Mutating a nanobody against a DUF5071 domain protein

Target, a DUF5071 domain-containing protein from Planctomycetota: MAIDVREHLPRDKFDIANAEALIALGHPAVSPVLPDLLEWLQDCNWPVSKPIGDFLTTLPNEMAPLIWTVLRGNDHVWKYWCIFRLISTMPADTAEQFRSELARLAEDPTETERQEELHEVAKDALNVLWPSDGG

Starting binder, a 120-residue nanobody (VHH): EVQLVESGGGLVQPGGSLRLSCTTSTSLRFFAALGWYRQAPGKQRELVASIESGGDTNYADSMKGRFTISRDNARNTVFLEMNNLTTEDTAVYYCNALRLLDDGTFVNYWGQGTQVTVSS

Modelled complex:
């Protein structure tokens, strides 16, 4: 049962020990707190984001709907890190659902999306996930 | 290969002002912290000001109210605005960038430094 998983939510950006305790429980035990774990990727310069991000990359199908919640929101910095850390590392078949939005960000960003470099990270993600073989 | 290039140093009279700039070769987004340090002859290198990725700033006590750190993400540039300078501010000023590596360790990158001389 996952009753104790909330007791191990990181207390701050330096709380590696609790992050590692959750990672050790793993999927599916941590499923109830995957949204909470995704919040630690709002700034991937936080030390706790490293082990959490590595763990979340192992769960692309579980994370995809949560990433959509971020992409539909207004936190462009969080979107940057979701694309950079998670979408870019997915198997291409799981990432396919994001391809159209990545293409829009790359070619037709709003001004605020451009200011947060979403067009650049989207271009990079597209190149990694679907490399061009025709120049 | 992160590169930091400082500019804006020089000779200034006491009471004067200078603005130092540090341009990085990569987006400021990838640094956990950016900062300015200084080293006067015969002294240890000391923190002047830092700014964390989330925007929080830290200043050495003697610099509070006189110096301001800021950044321009679009230009990959960190600034140090220095006001009310005294001869005790004479030093080489170094830009610093702190990066969290993939293995979970931190690395510091340093510029070559820019000389600030305060003399009448």
């Amino acid at each position: 049962m996952a009753i104790d998983v909330r007791e191990h939510l990181p207390r701050d950006k330096f709380d590696i020990a609790n992050a590692e305790a959750l990672i050790a429980l793993g999927h599916p035990a941590v499923s109830p707190v995957l949204p909470d774990l995704l919040e630690w990727l709002q700034d991937c310069n936080w030390p706790v984001s490293k082990p959490i991000g590595d763990f979340l990359t192992t769960l692309p199908n579980e994370m995809a709907p949560l990433i959509w919640t971020v992409l539909r929101g207004n936190d462009h910095v969080w979107k940057y890190w979701c694309i950079f850390r998670l979408i870019s590392t997915m198997p291409a078949d799981t990432a396919e659902q994001f391809r159209s939005e990545l293409a829009r960000l790359a070619e037709d960003p709003t001004e605020t999306e451009r200011q947060e470099e979403l067009h650049e990270v989207a271009k990079d993600a597209l190149n990694v996930l679907w490399p061009s073989d025709g120049g | 290969e992160v590169q930091l290039v400082e500019s804006g140093g020089g000779l200034v009279q006491p009471g004067g002002s200078l603005r130092l700039s540090c341009t990085t070769s990569t987006s400021l987004r990838f640094f956990a912290a950016l900062g300015w340090y200084r080293q006067a002859p015969g002294k240890q290198r000391e923190l002047v000001a830092s700014i964390e990725s989330g925007g929080d700033t830290n200043y050495a006590d003697s610099m509070k109210g006189r110096f301001t750190i800021s950044r321009d993400n679009a230009r990959n540039t960190v600034f140090l605005e220095m006001n009310n300078l005294t001869t005790e501010d004479t030093a080489v000023y170094y830009c610093n960038a702190l990066r969290l590596l993939d293995d979970g360790t931190f690395v510091n990158y340093w510029g070559q430094g820019t000389q600030v001389t305060v003399s009448s």

The modelled site combined a target loop carrying Asp43 and Asn45, helical aromatic residues Tyr80, Trp81 and Phe84, and the acidic pair Glu116 and Glu117. The binder's CDR1 loop set Arg29 and Phe30 against the aromatic patch, with Arg29 also reaching both glutamates. In CDR2, Ser53 hydrogen-bonded to target Asp43 and Glu52 paired with target Lys13, while Leu100 and Phe106 of CDR3 rested against target Pro47. Residues are numbered sequentially along each chain, not by an antibody scheme.

All structures and binding outcomes here were computed, and none was measured. Each variant was made from the incumbent, the best design up to that point, and compared with it.

1. Leu98Arg, in the binder's CDR3, made predicted binding stronger. Neither the leucine nor the arginine kept up any contact with the target, so the interface offered no direct explanation. Trading a hydrophobic side chain for a charged one may have changed how the loop sat. Arg98 was carried forward in the new incumbent.

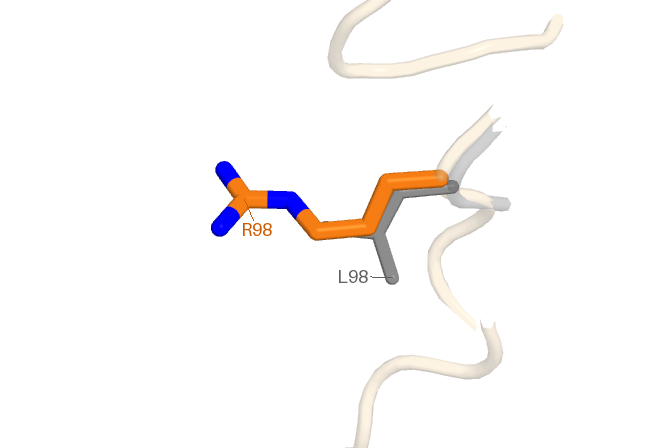
Leu98Arg, with the old side chain in gray and the new one in orange; target residues, blue in these close-ups, are too far away to appear here. Here and below, any dashes link polar atoms that lie close in one sampled model; some don't hold up in repeat predictions, and the text doesn't count them.

2. With Asp102Arg, also in CDR3, predicted binding was weaker. The aspartate had formed a salt bridge with target Lys50, a pairing that a positively charged arginine cannot make. The binder took up a different pose, in which Arg102 lay against target Phe84 and hydrogen-bonded to its backbone and to Ser88. In this variant the new contacts apparently did not make up for the old arrangement, and Asp102 stayed.

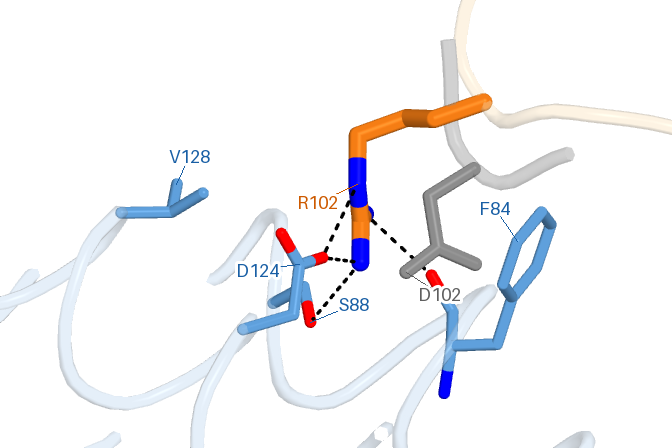
Asp102Arg near target Phe84, Ser88, Asp124 and Val128, with the old binder superimposed on the new pose.

3. Arg29Gln, in CDR1, left predicted binding much weaker. Arg29 had lain along target Tyr80 and Trp81, formed salt bridges with Glu116 and Glu117, and made hydrogen bonds involving its own backbone (to Asn45) and that of Glu116. The glutamine variant could not be placed reliably on the target, so its contacts were unknown. Glutamine is polar but shorter and neutral, and it probably could not both span the aromatic rings and satisfy the acidic pair. The mutation was dropped.

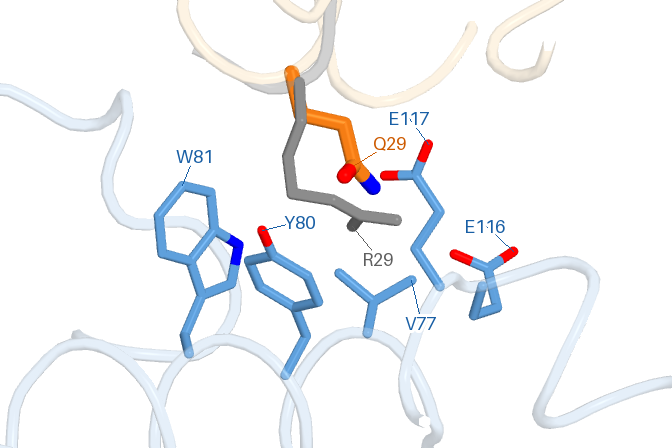
Arg29Gln superimposed on the earlier design's pose, beside target Val77, Tyr80, Trp81, Glu116 and Glu117.

4. Asp102Leu made predicted binding much weaker. The salt bridge to target Lys50 again disappeared and the binder adopted a different pose, with the leucine against target Phe84 and Asp124. Leucine suits an aromatic neighbour but offers nothing to a carboxylate, and it made none of the hydrogen bonds that arginine had. That may be why it fared worse still. The incumbent was retained.

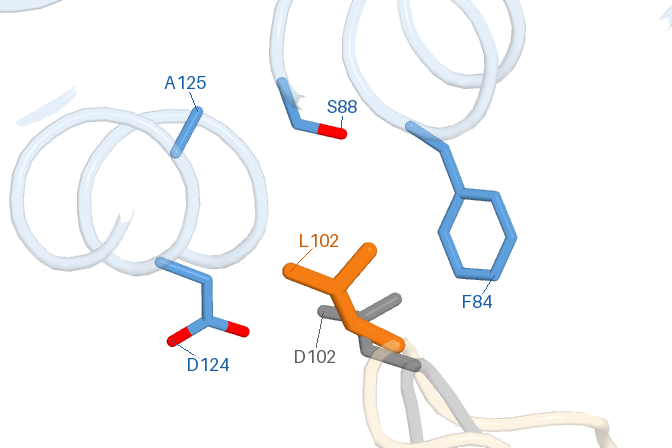
Leucine from Asp102Leu beside target Phe84, Ser88, Asp124 and Ala125, with the old binder overlaid on the new pose.

5. After Leu101Asn, in CDR3, predicted binding was essentially unchanged. The leucine had only grazed target Lys50, and the asparagine made no lasting contact. Neighbouring binder residue Leu100 also lost its contact with Lys50, at no evident cost. Position 101 seemed peripheral enough to accept a hydrophobic or a polar side chain. With nothing gained, Leu101 was kept.

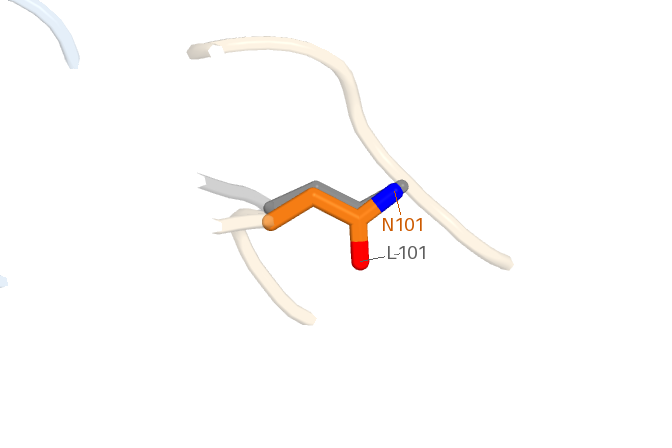
Leu101Asn, with no target residue near enough to be drawn.

6. Phe31Ile, in CDR1, gave stronger predicted binding. Both side chains merely brushed target Asn45, but the adjacent binder residue Ala32 now settled against Asn45, a contact seen in the starting design and missing from the incumbent. The smaller, branched isoleucine may have helped this stretch of CDR1 sit against the target loop. The variant, carrying Ile31 and Arg98, became the incumbent.

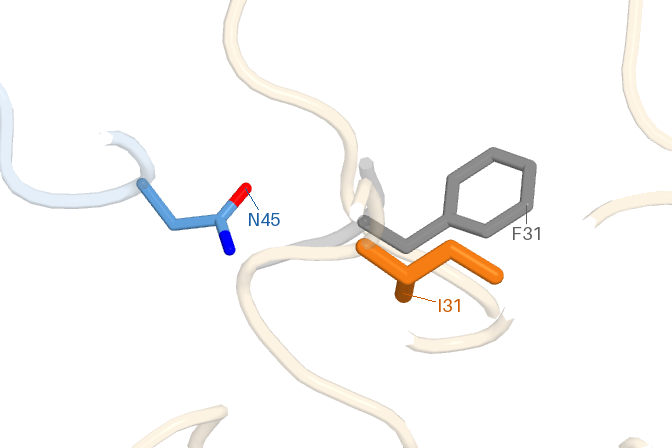
Phe31Ile next to target Asn45.

7. Asp102Arg was tried again, now alongside Ile31, and predicted binding was weaker. In place of the salt bridge to target Lys50, the arginine lay against Phe84 and Thr89, hydrogen-bonded to Ser88 and made a backbone hydrogen bond to Arg85. The pose shifted, and CDR1 felt the change. Binder Ser27 and Phe30 gained contacts with target Glu117 and Arg29 met Val77, but Arg29 left Tyr80 and Trp81 and lost its hydrogen bond to the Glu116 backbone. The exchange appeared to be a net loss in this setting, and the variant was set aside.

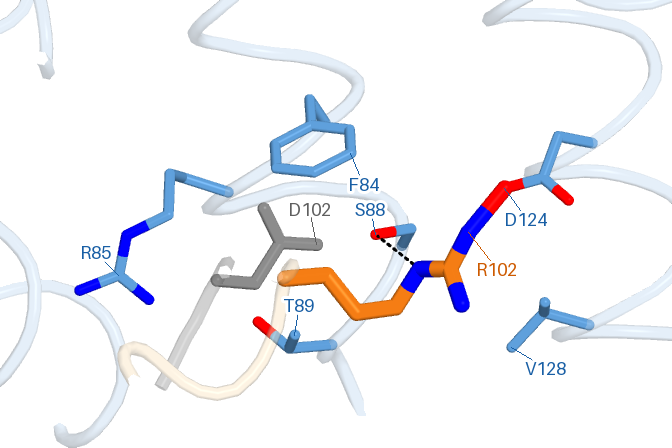
Asp102Arg among target Phe84, Arg85, Ser88, Thr89, Asp124 and Val128, with the old binder superimposed on the new pose.

8. Ile31Val in CDR1 and Ser53Gly in CDR2, made together, left predicted binding much weaker. Valine grazed target Asn45 just as isoleucine had. Ser53 had hydrogen-bonded to target Asp43 and rested against Asn45, whereas glycine, with no side chain, kept only a faint contact with Asp43. Binder Ala32 also came away from Asn45, and both Leu100 and Asp102 lost hold of target Lys50. Removal of the serine hydroxyl was a plausible cause, but neither mutation was tested alone, so the blame could not be assigned. Both were discarded.

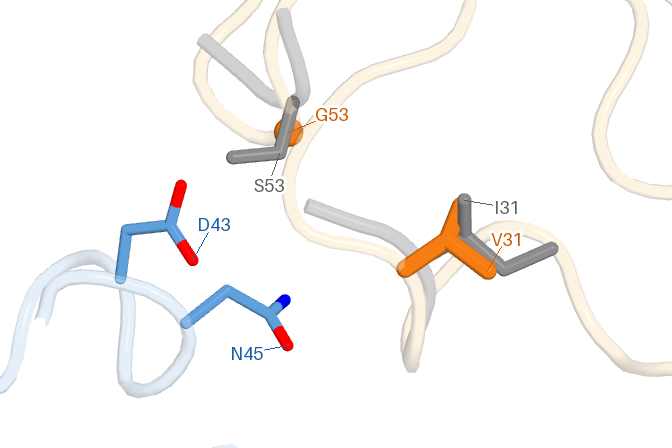
Ser53Gly and Ile31Val with target Asp43 and Asn45.

9. Predicted binding was much weaker with Asp102Ser. The salt bridge to target Lys50 gave way to a contact with Phe84 and a backbone hydrogen bond to Arg85. The pose shifted much as in variant 7: binder Ser27 and Phe30 gained contacts with target Glu117, while Arg29 lost Tyr80, Trp81 and the Glu116 backbone. A new hydrogen bond from binder Arg99 to target Tyr80 did not rescue it. Serine seemed to incur the cost of the shift while being too short to cover as much of the helix as arginine. Asp102 remained.

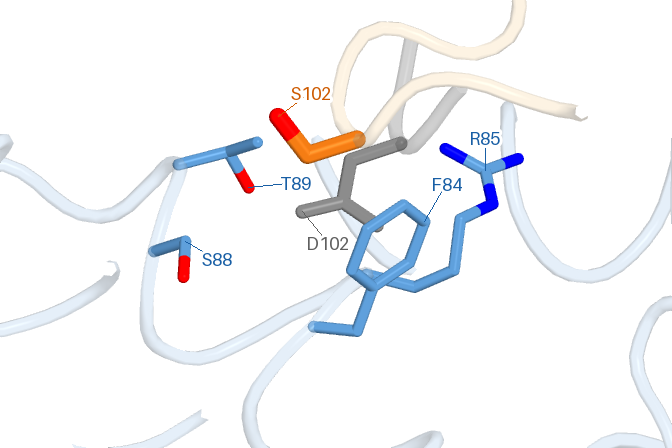
Asp102Ser facing target Phe84, Arg85, Ser88 and Thr89, with the old binder overlaid on the new pose.

10. Arg29Tyr weakened predicted binding. Tyrosine reproduced much of the arginine's role, lying against target Tyr80 and Trp81 and keeping the hydrogen bonds to Asn45 and the Glu116 backbone. It also touched both glutamates and made a further hydrogen bond to Glu116, but being neutral it formed neither salt bridge. With so much else preserved, the missing positive charge was the likeliest reason for the decline. Arg29 was kept.

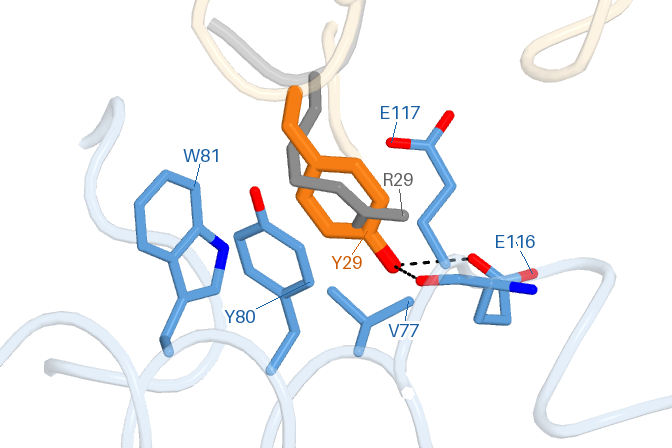
Arg29Tyr amid target Val77, Tyr80, Trp81, Glu116 and Glu117.

11. For Arg29Trp, predicted binding was much weaker. No dependable pose emerged, so nothing could be said about which of the arginine's contacts with the aromatic patch and the glutamates survived. Tryptophan is uncharged like the other two replacements, and its broad ring system lacks the hydroxyl that may have let tyrosine partly stand in. The incumbent was unchanged.

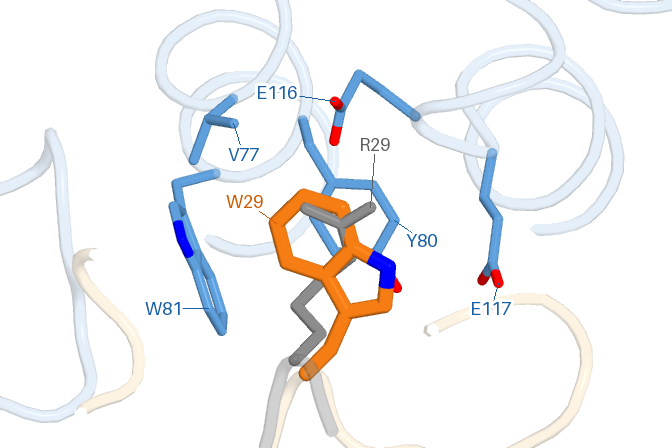
Arg29Trp shown with target Val77, Tyr80, Trp81, Glu116 and Glu117.

12. Phe106Trp, in CDR3, resulted in weaker predicted binding. Phenylalanine had sat against target Pro47, a common pairing of an aromatic face with a proline ring. Tryptophan only skimmed the proline, and binder Leu100 lost its contact with target Asn45. The larger ring probably fitted the space less well and disturbed the rest of the loop. The mutation was not kept.

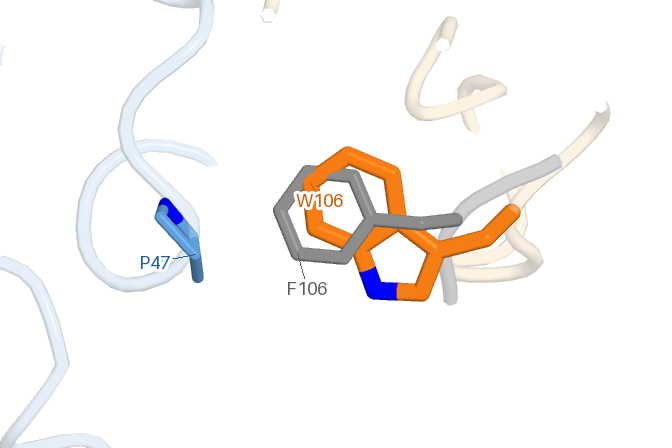
Phe106Trp beside target Pro47.

13. Leu100Lys, in CDR3, made predicted binding much weaker. The leucine had nestled against target Asn45, Pro47 and Lys50, whereas the lysine variant could not be positioned with any certainty. A lysine here would replace a compact hydrophobic contact with a charge that is costly to bury, close to the like charge of Lys50. Either effect could have accounted for the result. Leu100 stayed.

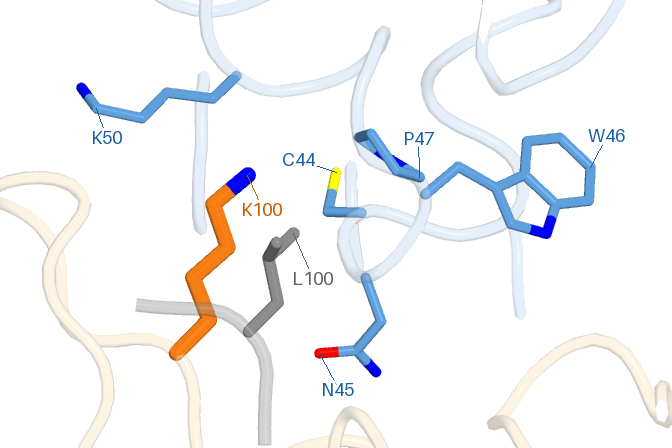
Leu100Lys near target Cys44, Asn45, Trp46, Pro47 and Lys50.

14. The CDR1 reversion Ile31Phe was combined with Gly54Arg in CDR2, and predicted binding stayed about the same. Gly54 had hardly reached target Asp43, whereas Arg54 lay against Gln42, Asp43 and Trp46, hydrogen-bonded to the Gln42 backbone and formed a salt bridge with Asp75. Residue 31 went from a glancing contact with target Asn45 to a backbone hydrogen bond. However, binder Ala32, Ser53 and Leu100 all lost contact with Asn45, and binder Glu52 came close to the like-charged Asp43. Gains and losses may have cancelled, though the two mutations could not be judged separately. Neither was carried forward.

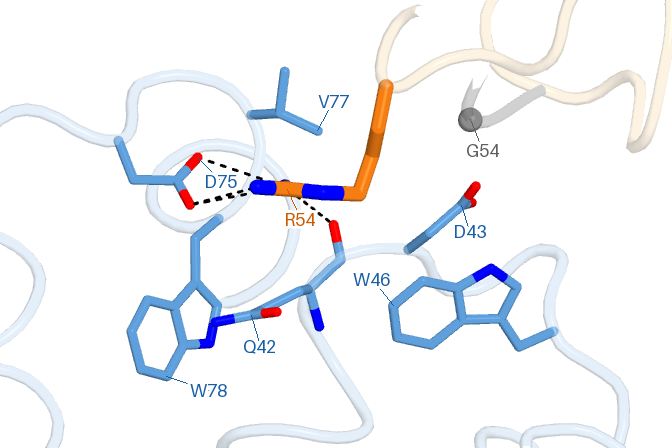
Gly54Arg with target Gln42, Asp43, Trp46, Asp75, Val77 and Trp78.

15. Leu28Ile in CDR1 together with Asp102Arg gave stronger predicted binding. Residue 28 had no persistent target contact before or after. Position 102 gave up its salt bridge to target Lys50, and the arginine lay against Phe84, Thr89 and Val128 with a backbone hydrogen bond to Arg85. As the pose shifted, binder Arg29 lost Tyr80, Trp81 and Asn45, but Phe30 took over the backbone hydrogen bond to Asn45 and reached Val77, and Ser27 hydrogen-bonded to Glu117. This design differed from variant 7 only at position 28, so isoleucine may have shaped CDR1 to suit the shifted pose. Whether it would help without Arg102 was not tested. Both mutations were kept.

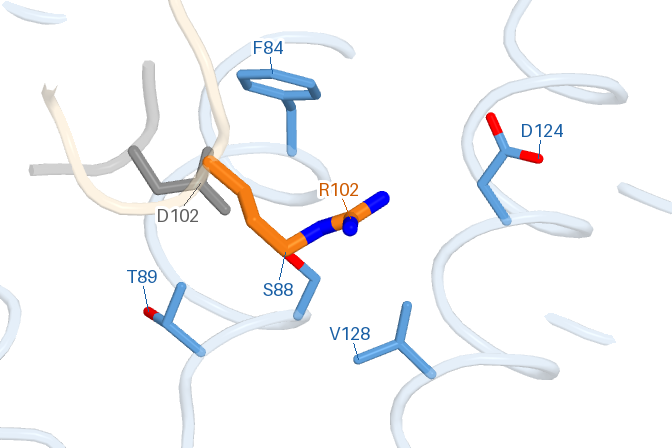
Asp102Arg against target Phe84, Ser88, Thr89, Asp124 and Val128, with the old binder superimposed on the new pose.

Variant 15 was the best design overall. It carried Leu28Ile, Phe31Ile, Leu98Arg and Asp102Arg, its interface was modelled with confidence, and its predicted binding was much stronger than that of the starting nanobody.

Final binder: EVQLVESGGGLVQPGGSLRLSCTTSTSIRFIAALGWYRQAPGKQRELVASIESGGDTNYADSMKGRFTISRDNARNTVFLEMNNLTTEDTAVYYCNARRLLRDGTFVNYWGQGTQVTVSS

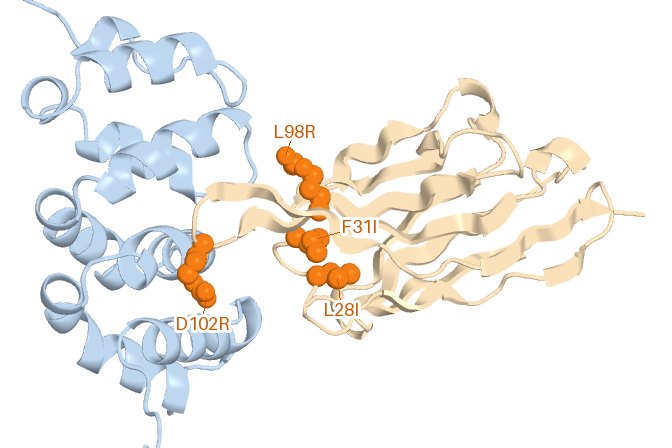
The whole final complex, with the target in pale blue, the binder in pale orange and the side chains that differ from the start as orange spheres.

Against this target, the predictions favored an interface carried by CDR1 and CDR3. Position 29 wanted a long, positively charged side chain for the target's glutamates, and the neutral replacements glutamine, tyrosine and tryptophan all did worse than arginine. In the final model, binder Phe30 covered target Val77, Tyr80 and Trp81, Ser27 hydrogen-bonded to Glu117, and the small Ala32 fitted against Asn45. Position 100 favored hydrophobic leucine over lysine and ended against target Cys44, Trp81 and Phe84. Position 106, finally against target Lys50, favored phenylalanine over the bulkier tryptophan.

Position 102 depended on context. The predictions favored either aspartate paired with target Lys50 or, better but only together with Ile28, arginine lying along Phe84, Thr89 and Val128. They argued against leucine or serine there, and against shrinking residues 31 and 53 together. Ile28, Ile31 and Arg98 were favored despite little or no target contact, which suggests that residues supporting the loops deserve as much attention as those touching the target.